# Designing a minibinder for an HD domain-containing protein

The target is an HD domain-containing protein from Pseudonocardiaceae.

Target sequence: MARRIAQAGGLFTPADRELAEAAAVLHDVGYAPDVVASGFHPVDGARYLEEQGFPDRLCALVARHSCAHSEAALREVSADLARWEDEKTAVRDALWWADMTTTPDGGLTTVADRIEEIRERYGPDDLVTASIGQARPELAAAVERTEERLRAVGLGQVVK

Starting binder: MTEEERKEFIRELREDLDEIFERWARLDSEAYRNMGSEGEREDFRQAKRSMKANLDDYLRRNGV

Here is the predicted structure of the unmutated complex.
Amino acid sequence: MARRIAQAGGLFTPADRELAEAAAVLHDVGYAPDVVASGFHPVDGARYLEEQGFPDRLCALVARHSCAHSEAALREVSADLARWEDEKTAVRDALWWADMTTTPDGGLTTVADRIEEIRERYGPDDLVTASIGQARPELAAAVERTEERLRAVGLGQVVK
Amino acid sequence: MTEEERKEFIRELREDLDEIFERWARLDSEAYRNMGSEGEREDFRQAKRSMKANLDDYLRRNGV
Repeated sequence: MARRIAQAGGLFTPADRELAEAAAVLHDVGYAPDVVASGFHPVDGARYLEEQGFPDRLCALVARHSCAHSEAALREVSADLARWEDEKTAVRDALWWADMTTTPDGGLTTVADRIEEIRERYGPDDLVTASIGQARPELAAAVERTEERLRAVGLGQVVK
Repeated sequence: MTEEERKEFIRELREDLDEIFERWARLDSEAYRNMGSEGEREDFRQAKRSMKANLDDYLRRNGV
């Protein structure tokens, strides 16, 4: 994931590239035993990073990663997420793109195959399966916008 | 950000995550194995591997 962001570095200023790479490294920190609080890792991670003094924009990217608002709604924790702004920028779209086009083992995939892998792993009745299904249009749109931006700047080879 | 600010940011990130991974290795995993669905437990395992790999790659590329 962080490596895909680095390969897409031509989309960003040096500062935005650094922010996107750091967000890629940290986006799942809320799963860590010492960080878990509510059990909703986007918010748990963002709160931890804020307590550690990381920049507010980084915390918000972690909180909102990969359409977190869809899962928050189903878990009834949207109020906890509301304090973190979704910036809806190329940086945010690239974070979602890198997350949804990388397998957990670091291989390449498509957003469609990534979503189907999540659905198969969780099963048809799980909240996560419902959440990813509701998030699919927004996830696919963020991926498409990022891939269009990459092609526009001559980085189309990264899209593969 | 200045080069000094970038180096300090990377140092803090490494220090925080090193502490997290050290404690993750020693935490009683029984609490985690008994939490949630099999999908959630797999997410915990994947998140640990993925974050460690991302951190190692990030540190190597940024020369710290």

All structures and outcomes here are computed predictions, not experimental measurements.

## Candidate 1

What does Leu13 to Trp do in the binder's first helix?

Result: It scores far below the starting design and is dropped. Like leucine, tryptophan touches the target's Leu26 and Phe54, and it also reaches Val25. However, the binder's nearby Phe9 loses the target's Ala22 and Leu58, suggesting that the bulky ring disturbs its neighbors.

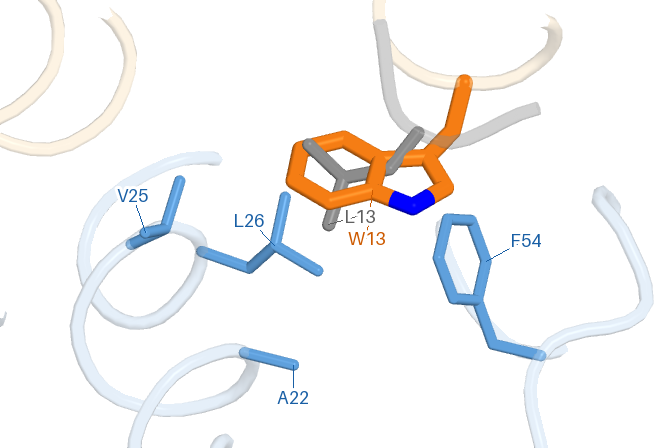
Leu13 to Trp beside Ala22, Val25, Leu26 and Phe54, with the old side chain gray, the new one orange and target residues blue. Each close-up shows one of several predicted models, with close polar atoms joined by dashes; the text follows the consensus of the predictions, so the two can differ.

## Candidate 2

How does Leu13 to Ile compare?

Result: This candidate comes out ahead and becomes the best design so far. Isoleucine keeps the target's Leu26 and Phe54 and adds Ala22, while the binder's Arg6 gains a salt bridge to the target's Glu18. A compact, branched side chain seems to suit this nonpolar patch.

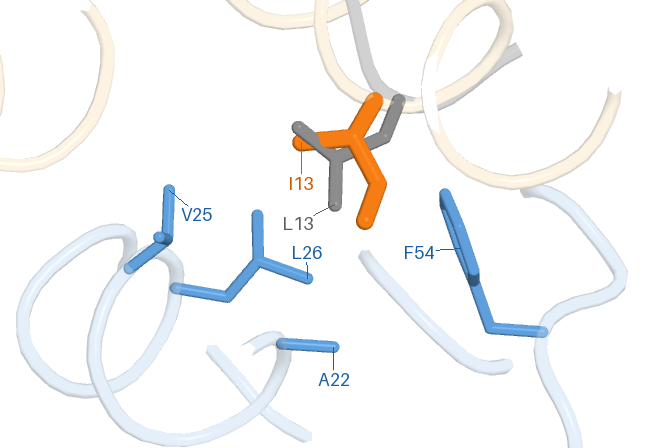
Leu13 to Ile near the target's Ala22, Val25, Leu26 and Phe54.

## Candidate 3

What follows from Phe9 to Leu, Asp16 to Leu, Trp24 to Leu and Tyr32 to Asp, all in the first helix?

Result: The set scores below the best design so far and is discarded. Leu16 meets the target's Tyr48, Gln52 and Phe54, which aspartate only grazed. But Leu9 loses the target's Ala22, and Leu24 loses Tyr31 and Ala32. Position 32 makes no lasting contact either way. Shrinking the aromatic side chains may outweigh the gain.

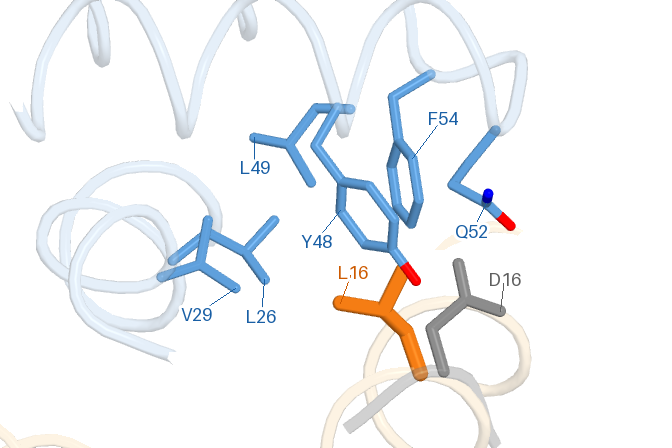
Asp16 to Leu near the target's Tyr48, Leu49, Gln52 and Phe54.

## Candidate 4

In the second helix, what do Phe44 to Met and Ala53 to Arg bring?

Result: The pair scores above the best design so far and is kept. Position 44 trades the target's Tyr31 for Pro33. Arg53 reaches a target loop that alanine did not, lying against Asp105 and hydrogen bonding to its backbone. A long, positive side chain plausibly suits that acidic spot, though neither replacement is tested alone.

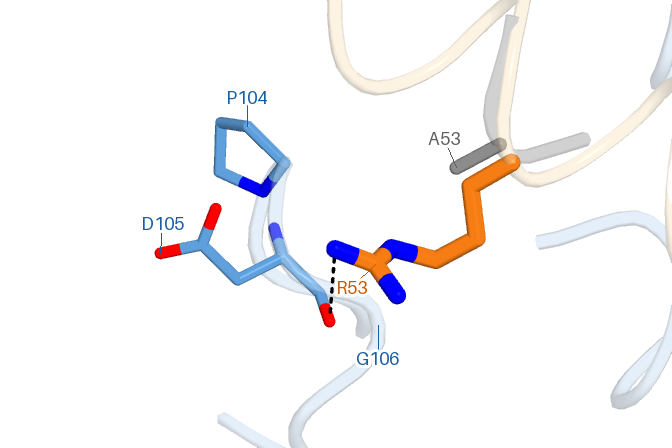
Ala53 to Arg beside the target's Pro104, Asp105 and Gly106.

## Candidate 5

What about Leu17 to Ile in the first helix, with Gln46 to Ser in the second?

Result: This one falls behind in the prediction and is dropped. Ile17 still touches the target's Leu26. The shorter Ser46 hardly reaches the target's Pro104 and loses glutamine's hydrogen bond to Glu117. Lost reach may matter, as may a subtler change of fit at position 17.

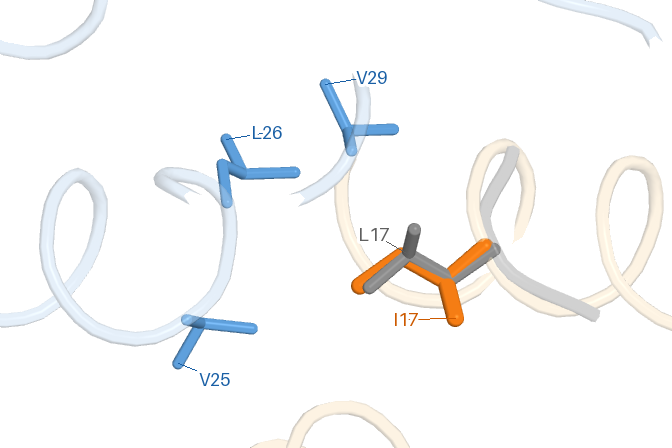
Leu17 to Ile near the target's Val25, Leu26 and Val29.

## Candidate 6

How do Ile13 to Leu, Asp16 to Met and Glu40 to Ala fare together?

Result: They score about level with the best design so far, which stays. Met16 spreads over the target's Tyr48, Leu49, Gln52 and Phe54, while Ala40, in the second helix, gives up Tyr122. Leu13 matches isoleucine's contacts, so touching the target's Ala22 cannot fully explain isoleucine's earlier advantage. Gains and losses may cancel.

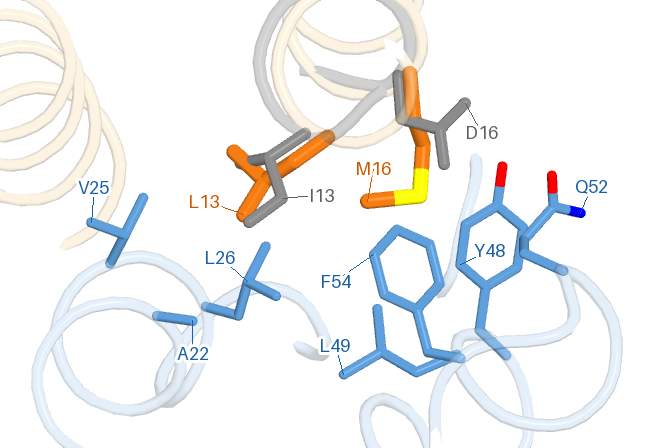
Ile13 to Leu and Asp16 to Met near the target's Ala22, Leu26, Tyr48 and Phe54.

## Candidate 7

What if Asp16 to Met and Glu40 to Ala come with Asn34 to Ile, late in the first helix?

Result: The candidate comes out ahead, and all three replacements carry forward. Met16 again covers the largely nonpolar patch around the target's Tyr48 and Phe54. Ile34 meets the target's Val36, where asparagine had no steady partner, and Ala40's backbone hydrogen bonds to Tyr122. The edge over candidate 6 could come from adding Ile34, keeping Ile13, or both.

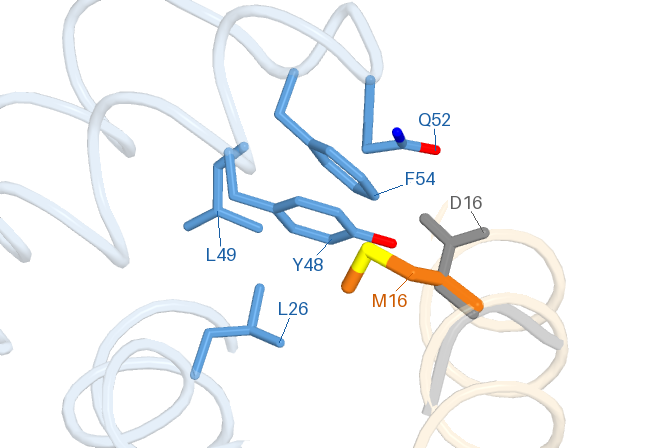
Asp16 to Met among the target's Leu26, Tyr48, Leu49, Gln52 and Phe54.

## Candidate 8

Where do Ile20 to Leu in the first helix, and Gln46 to Asn and Tyr58 to Leu in the second, leave the design?

Result: The prediction is about even, so none is kept. Leu20 adds the target's Ala32 and Val35 to the existing Tyr48 contact. Asn46 holds the target's Pro104 but loses Arg121, and Leu58 retains tyrosine's partners, Glu21 and Val25.

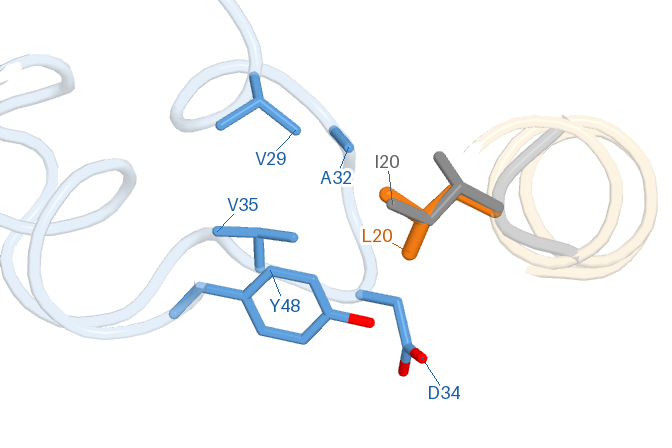
Ile20 to Leu near the target's Ala32, Val35 and Tyr48.

## Candidate 9

What does Ile20 to Leu do alone?

Result: It scores about the same and is not adopted. Leucine again reaches the target's Ala32 and Val35, but the backbones of the binder's Gly39 and Ala40 lose their hydrogen bonds to the target's Tyr122. A local gain may be offset elsewhere.

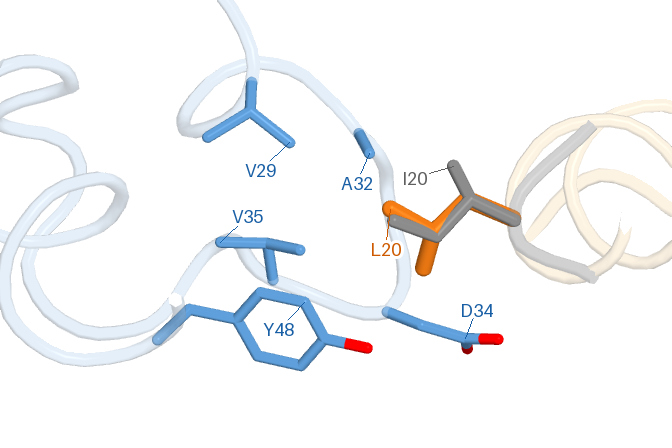
Ile20 to Leu with the target's Val29, Ala32, Asp34, Val35 and Tyr48.

## Candidate 10

How does Met35 to Leu fare at the end of the first helix?

Result: It roughly ties, and methionine stays. Leucine keeps the target's Tyr31 and Gly39 but loses Val36. Either nonpolar side chain appears adequate here.

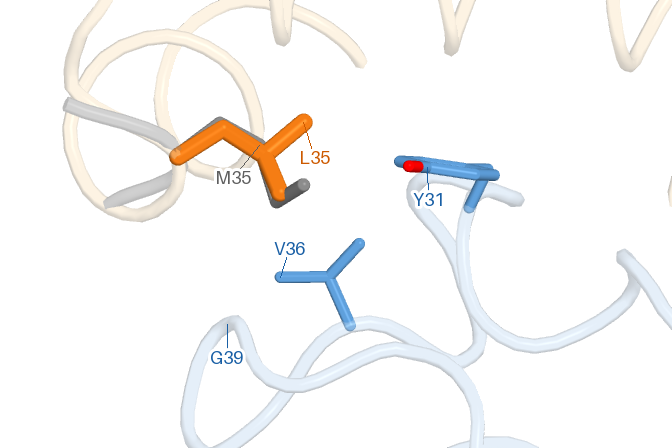
Met35 to Leu beside the target's Tyr31, Val36 and Gly39.

## Candidate 11

What happens when Ile20 to Leu and Gln46 to Asn join Leu27 to Gly and Asp28 to Glu in the first helix?

Result: This combination scores above the best design so far and takes its place. Leu20 and Asn46 make the contacts seen in candidate 8, while Gly27 and Glu28 only brush the target's Pro33. The binder's Met44 regains Pro33, and its Arg49 recovers a salt bridge to the target's Asp105. Leu20 alone made little difference, and these contacts do not clearly explain the gain.

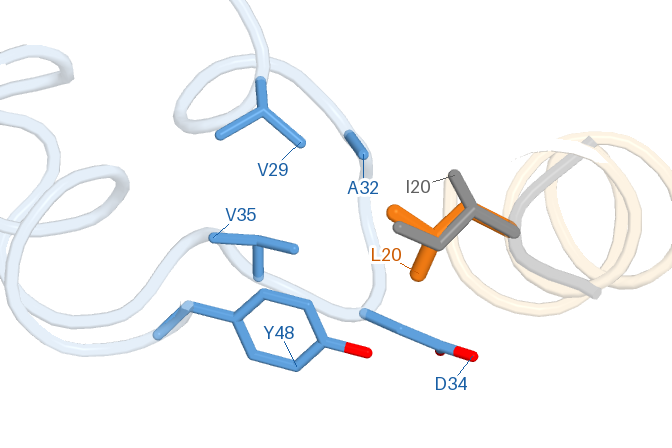
Ile20 to Leu among the target's Val29, Ala32, Val35 and Tyr48.

## Candidate 12

What is the effect of Arg49 to Tyr in the second helix?

Result: The candidate scores about level, and arginine stays. Tyrosine loses the salt bridge to the target's Asp105 and finds no other partner, so that bridge appears dispensable.

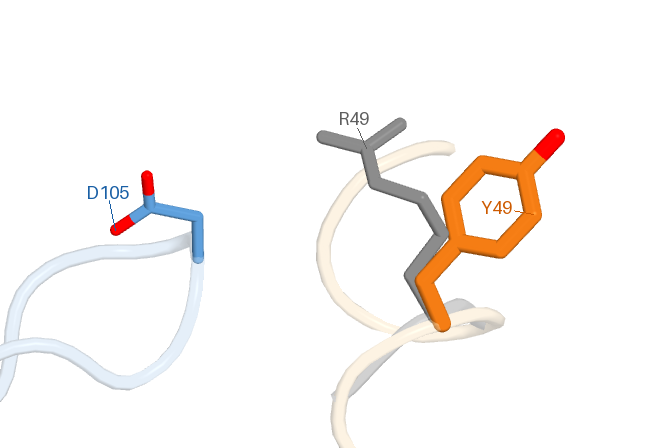
Arg49 to Tyr near the target's Asp105.

## Candidate 13

What comes of Ile13 to Leu, Met16 to Asp, Met44 to Phe and Asn54 to Asp?

Result: They come out behind and are discarded. Asp16 hydrogen bonds to the target's Gln52 but abandons Tyr48, Leu49 and Phe54. Leu13 adds the target's Ala22, Phe44 keeps methionine's partners, and Asp54, in the second helix, preserves backbone hydrogen bonds to the target's Met1 and Ala2. A charge at position 16 may suit its patch poorly, but the cause is not isolated.

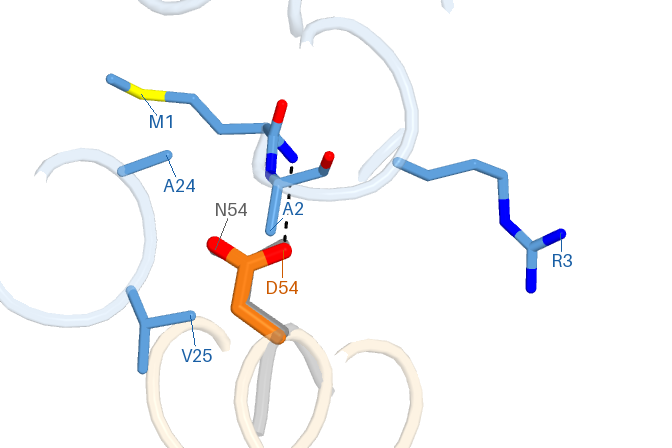
Asn54 to Asp beside the target's Met1, Ala2, Arg3 and Val25.

## Candidate 14

How does the second helix take Asp43 to Ser, Asn54 to Gln and Tyr58 to Glu?

Result: The prediction hardly moves, and the best design so far stands. Ser43 replaces a salt bridge to the target's Arg121 with a hydrogen bond, and Gln54 adds one to the backbone of the target's Ala24. Glu58 loses the target's Val25 and puts negative charge near Glu21. The new bonds may balance these costs.

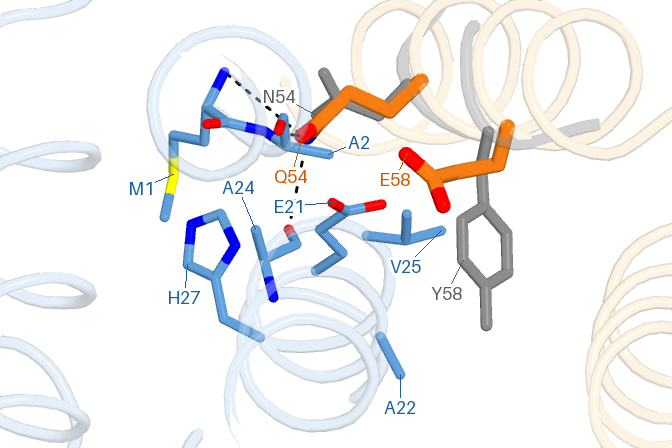
Asn54 to Gln and Tyr58 to Glu near the target's Met1, Ala2, Glu21, Ala24 and Val25.

## Candidate 15

What about Ile34 to Val, with Asn62 to Lys near the binder's C-terminus?

Result: The pair scores about even and is not kept. Valine still touches the target's Val36. Lys62 forms salt bridges with the target's Glu18 and Glu21, which asparagine lacked, but charge pairs at an exposed edge may add little.

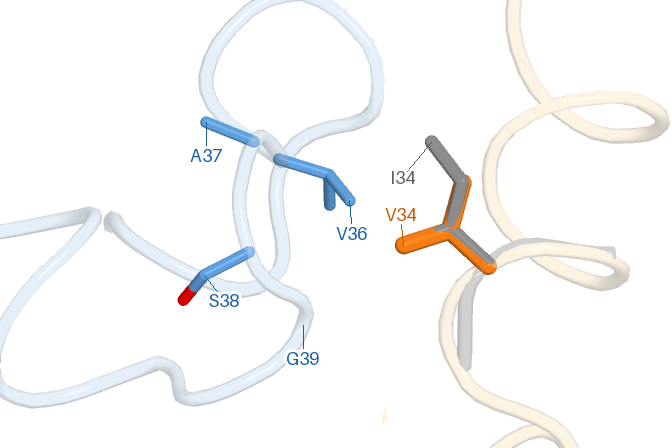
Ile34 to Val beside the target's Val36, Ala37, Ser38 and Gly39.

## Candidate 16

How do Ile34 to Leu, Ala47 to Leu and Arg53 to Glu compare?

Result: They score far below the best design so far and are dropped. Leu34 keeps the target's Val36. Leu47, in the second helix, puts more bulk against the target's Asp28 and Tyr31, and the binder's Trp24 loses Tyr31. Glu53 gives up arginine's hold on the target's Pro104 and Asp105. Crowding and repulsion from Asp105 are both plausible causes.

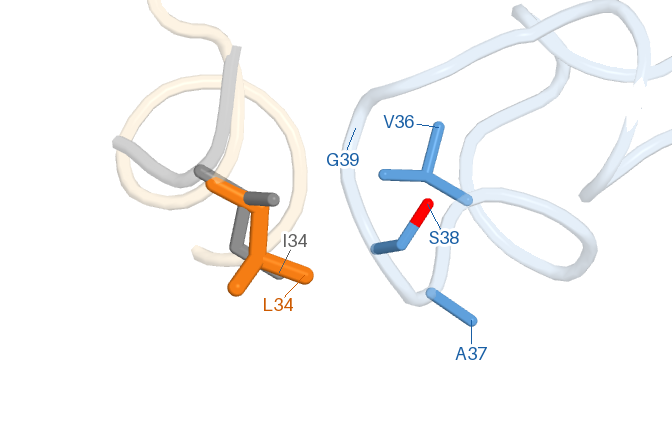
Ile34 to Leu beside the target's Val36, Ala37, Ser38 and Gly39.

## Candidate 17

What do Met16 to Thr and, in the second helix, Asp57 to Glu change?

Result: The candidate comes out roughly level and is not adopted. Glu57 preserves the salt bridge to the target's Arg3. Thr16 retains only the target's Phe54, so methionine's broad coverage may not be essential.

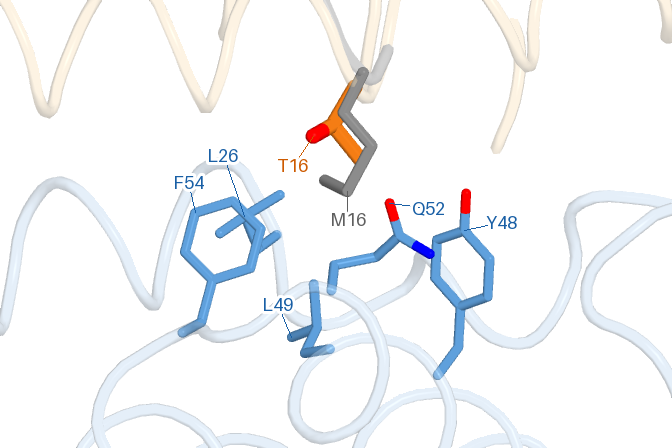
Met16 to Thr near the target's Tyr48, Leu49, Gln52 and Phe54.

## Candidate 18

What does Phe9 to Val do by itself?

Result: It scores about the same, and phenylalanine stays. Valine loses the target's Ala22, Phe54 and Pro55, so these contacts appear to contribute little. This also weakens the case against the smaller side chain at position 9 in candidate 3.

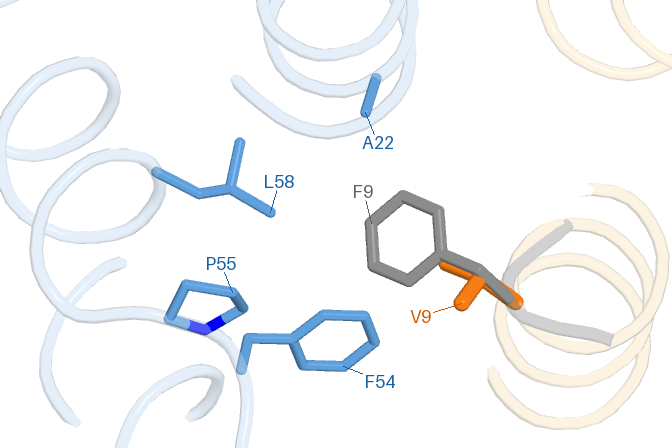
Phe9 to Val near the target's Ala22, Phe54, Pro55 and Leu58.

## Candidate 19

How do Arg23 to Lys in the first helix, and Gly39 to Glu, Met44 to Phe and Asn54 to Lys in the second, fare?

Result: The set falls behind in the prediction and is discarded. Lys23 loses the salt bridge to the target's Asp34. Glu39 touches the target's Tyr122 without glycine's backbone hydrogen bond, and Phe44 trades Pro33 for Val36. Lys54 bonds to the backbone of the target's Ala24 instead of Met1 and Ala2. The lost polar contacts may together explain the decline.

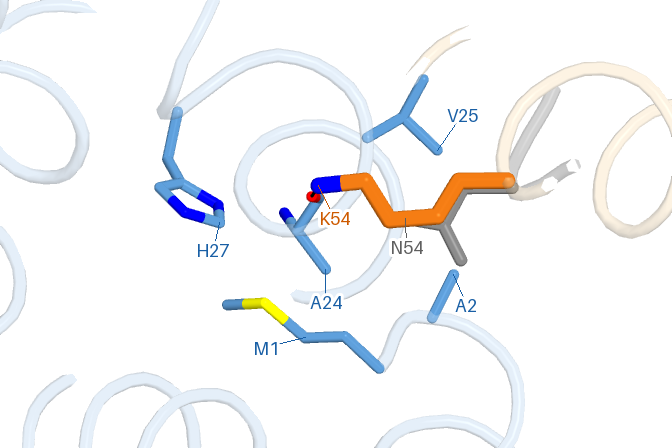
Asn54 to Lys near the target's Met1, Ala2, Ala24 and Val25.

## The best design overall

Candidate 11, which builds on candidates 2, 4 and 7, scores far above the starting design, and its interface is predicted with confidence.

Final binder: MTEEERKEFIREIREMLDELFERWARGESEAYRIMGSEGAREDMRNAKRSMKRNLDDYLRRNGV

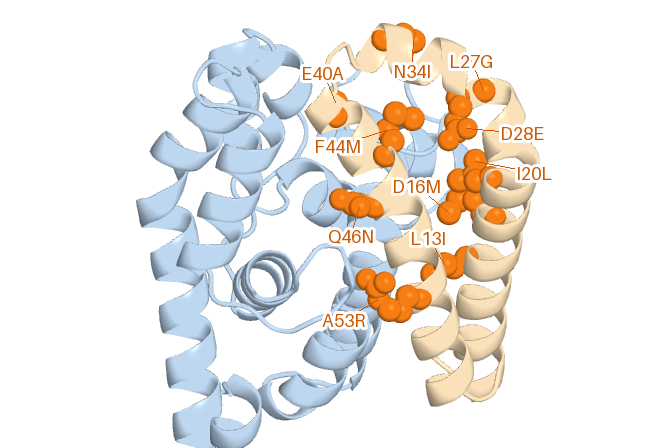
The final complex, with the target pale blue, the binder pale orange and side chains that differ from the start as orange spheres.

## What this target wants

Along the binder's first helix, the predictions favor nonpolar side chains of moderate size. The clearest case is Ile13, against the target's Leu26 and Phe54. Met16, Leu17 and Leu20 extend that surface past the target's Tyr48, while Trp24, Ile34 and Met35 cover the stretch from Tyr31 to Val36. Arg23 pairs with the target's Asp34.

The favored second helix is more polar. The binder's Asp43 bonds to the target's Arg121 and Tyr122, Arg53 reaches Pro104 and Asp105, Asn54 bonds to the N-terminal backbone, and an acidic residue at position 57 pairs with Arg3. Between these, Met44 and the small Ala47 rest against the target's Tyr31. Positions 9, 35 and 49 each tolerate the single replacement tested.

The predictions argue most directly against tryptophan at binder position 13. With less certainty, because these replacements come in groups, they also disfavor more bulk at 47, negative charge at 16 or 53, a smaller side chain at 24, and phenylalanine at 44 combined with a charged residue at 54.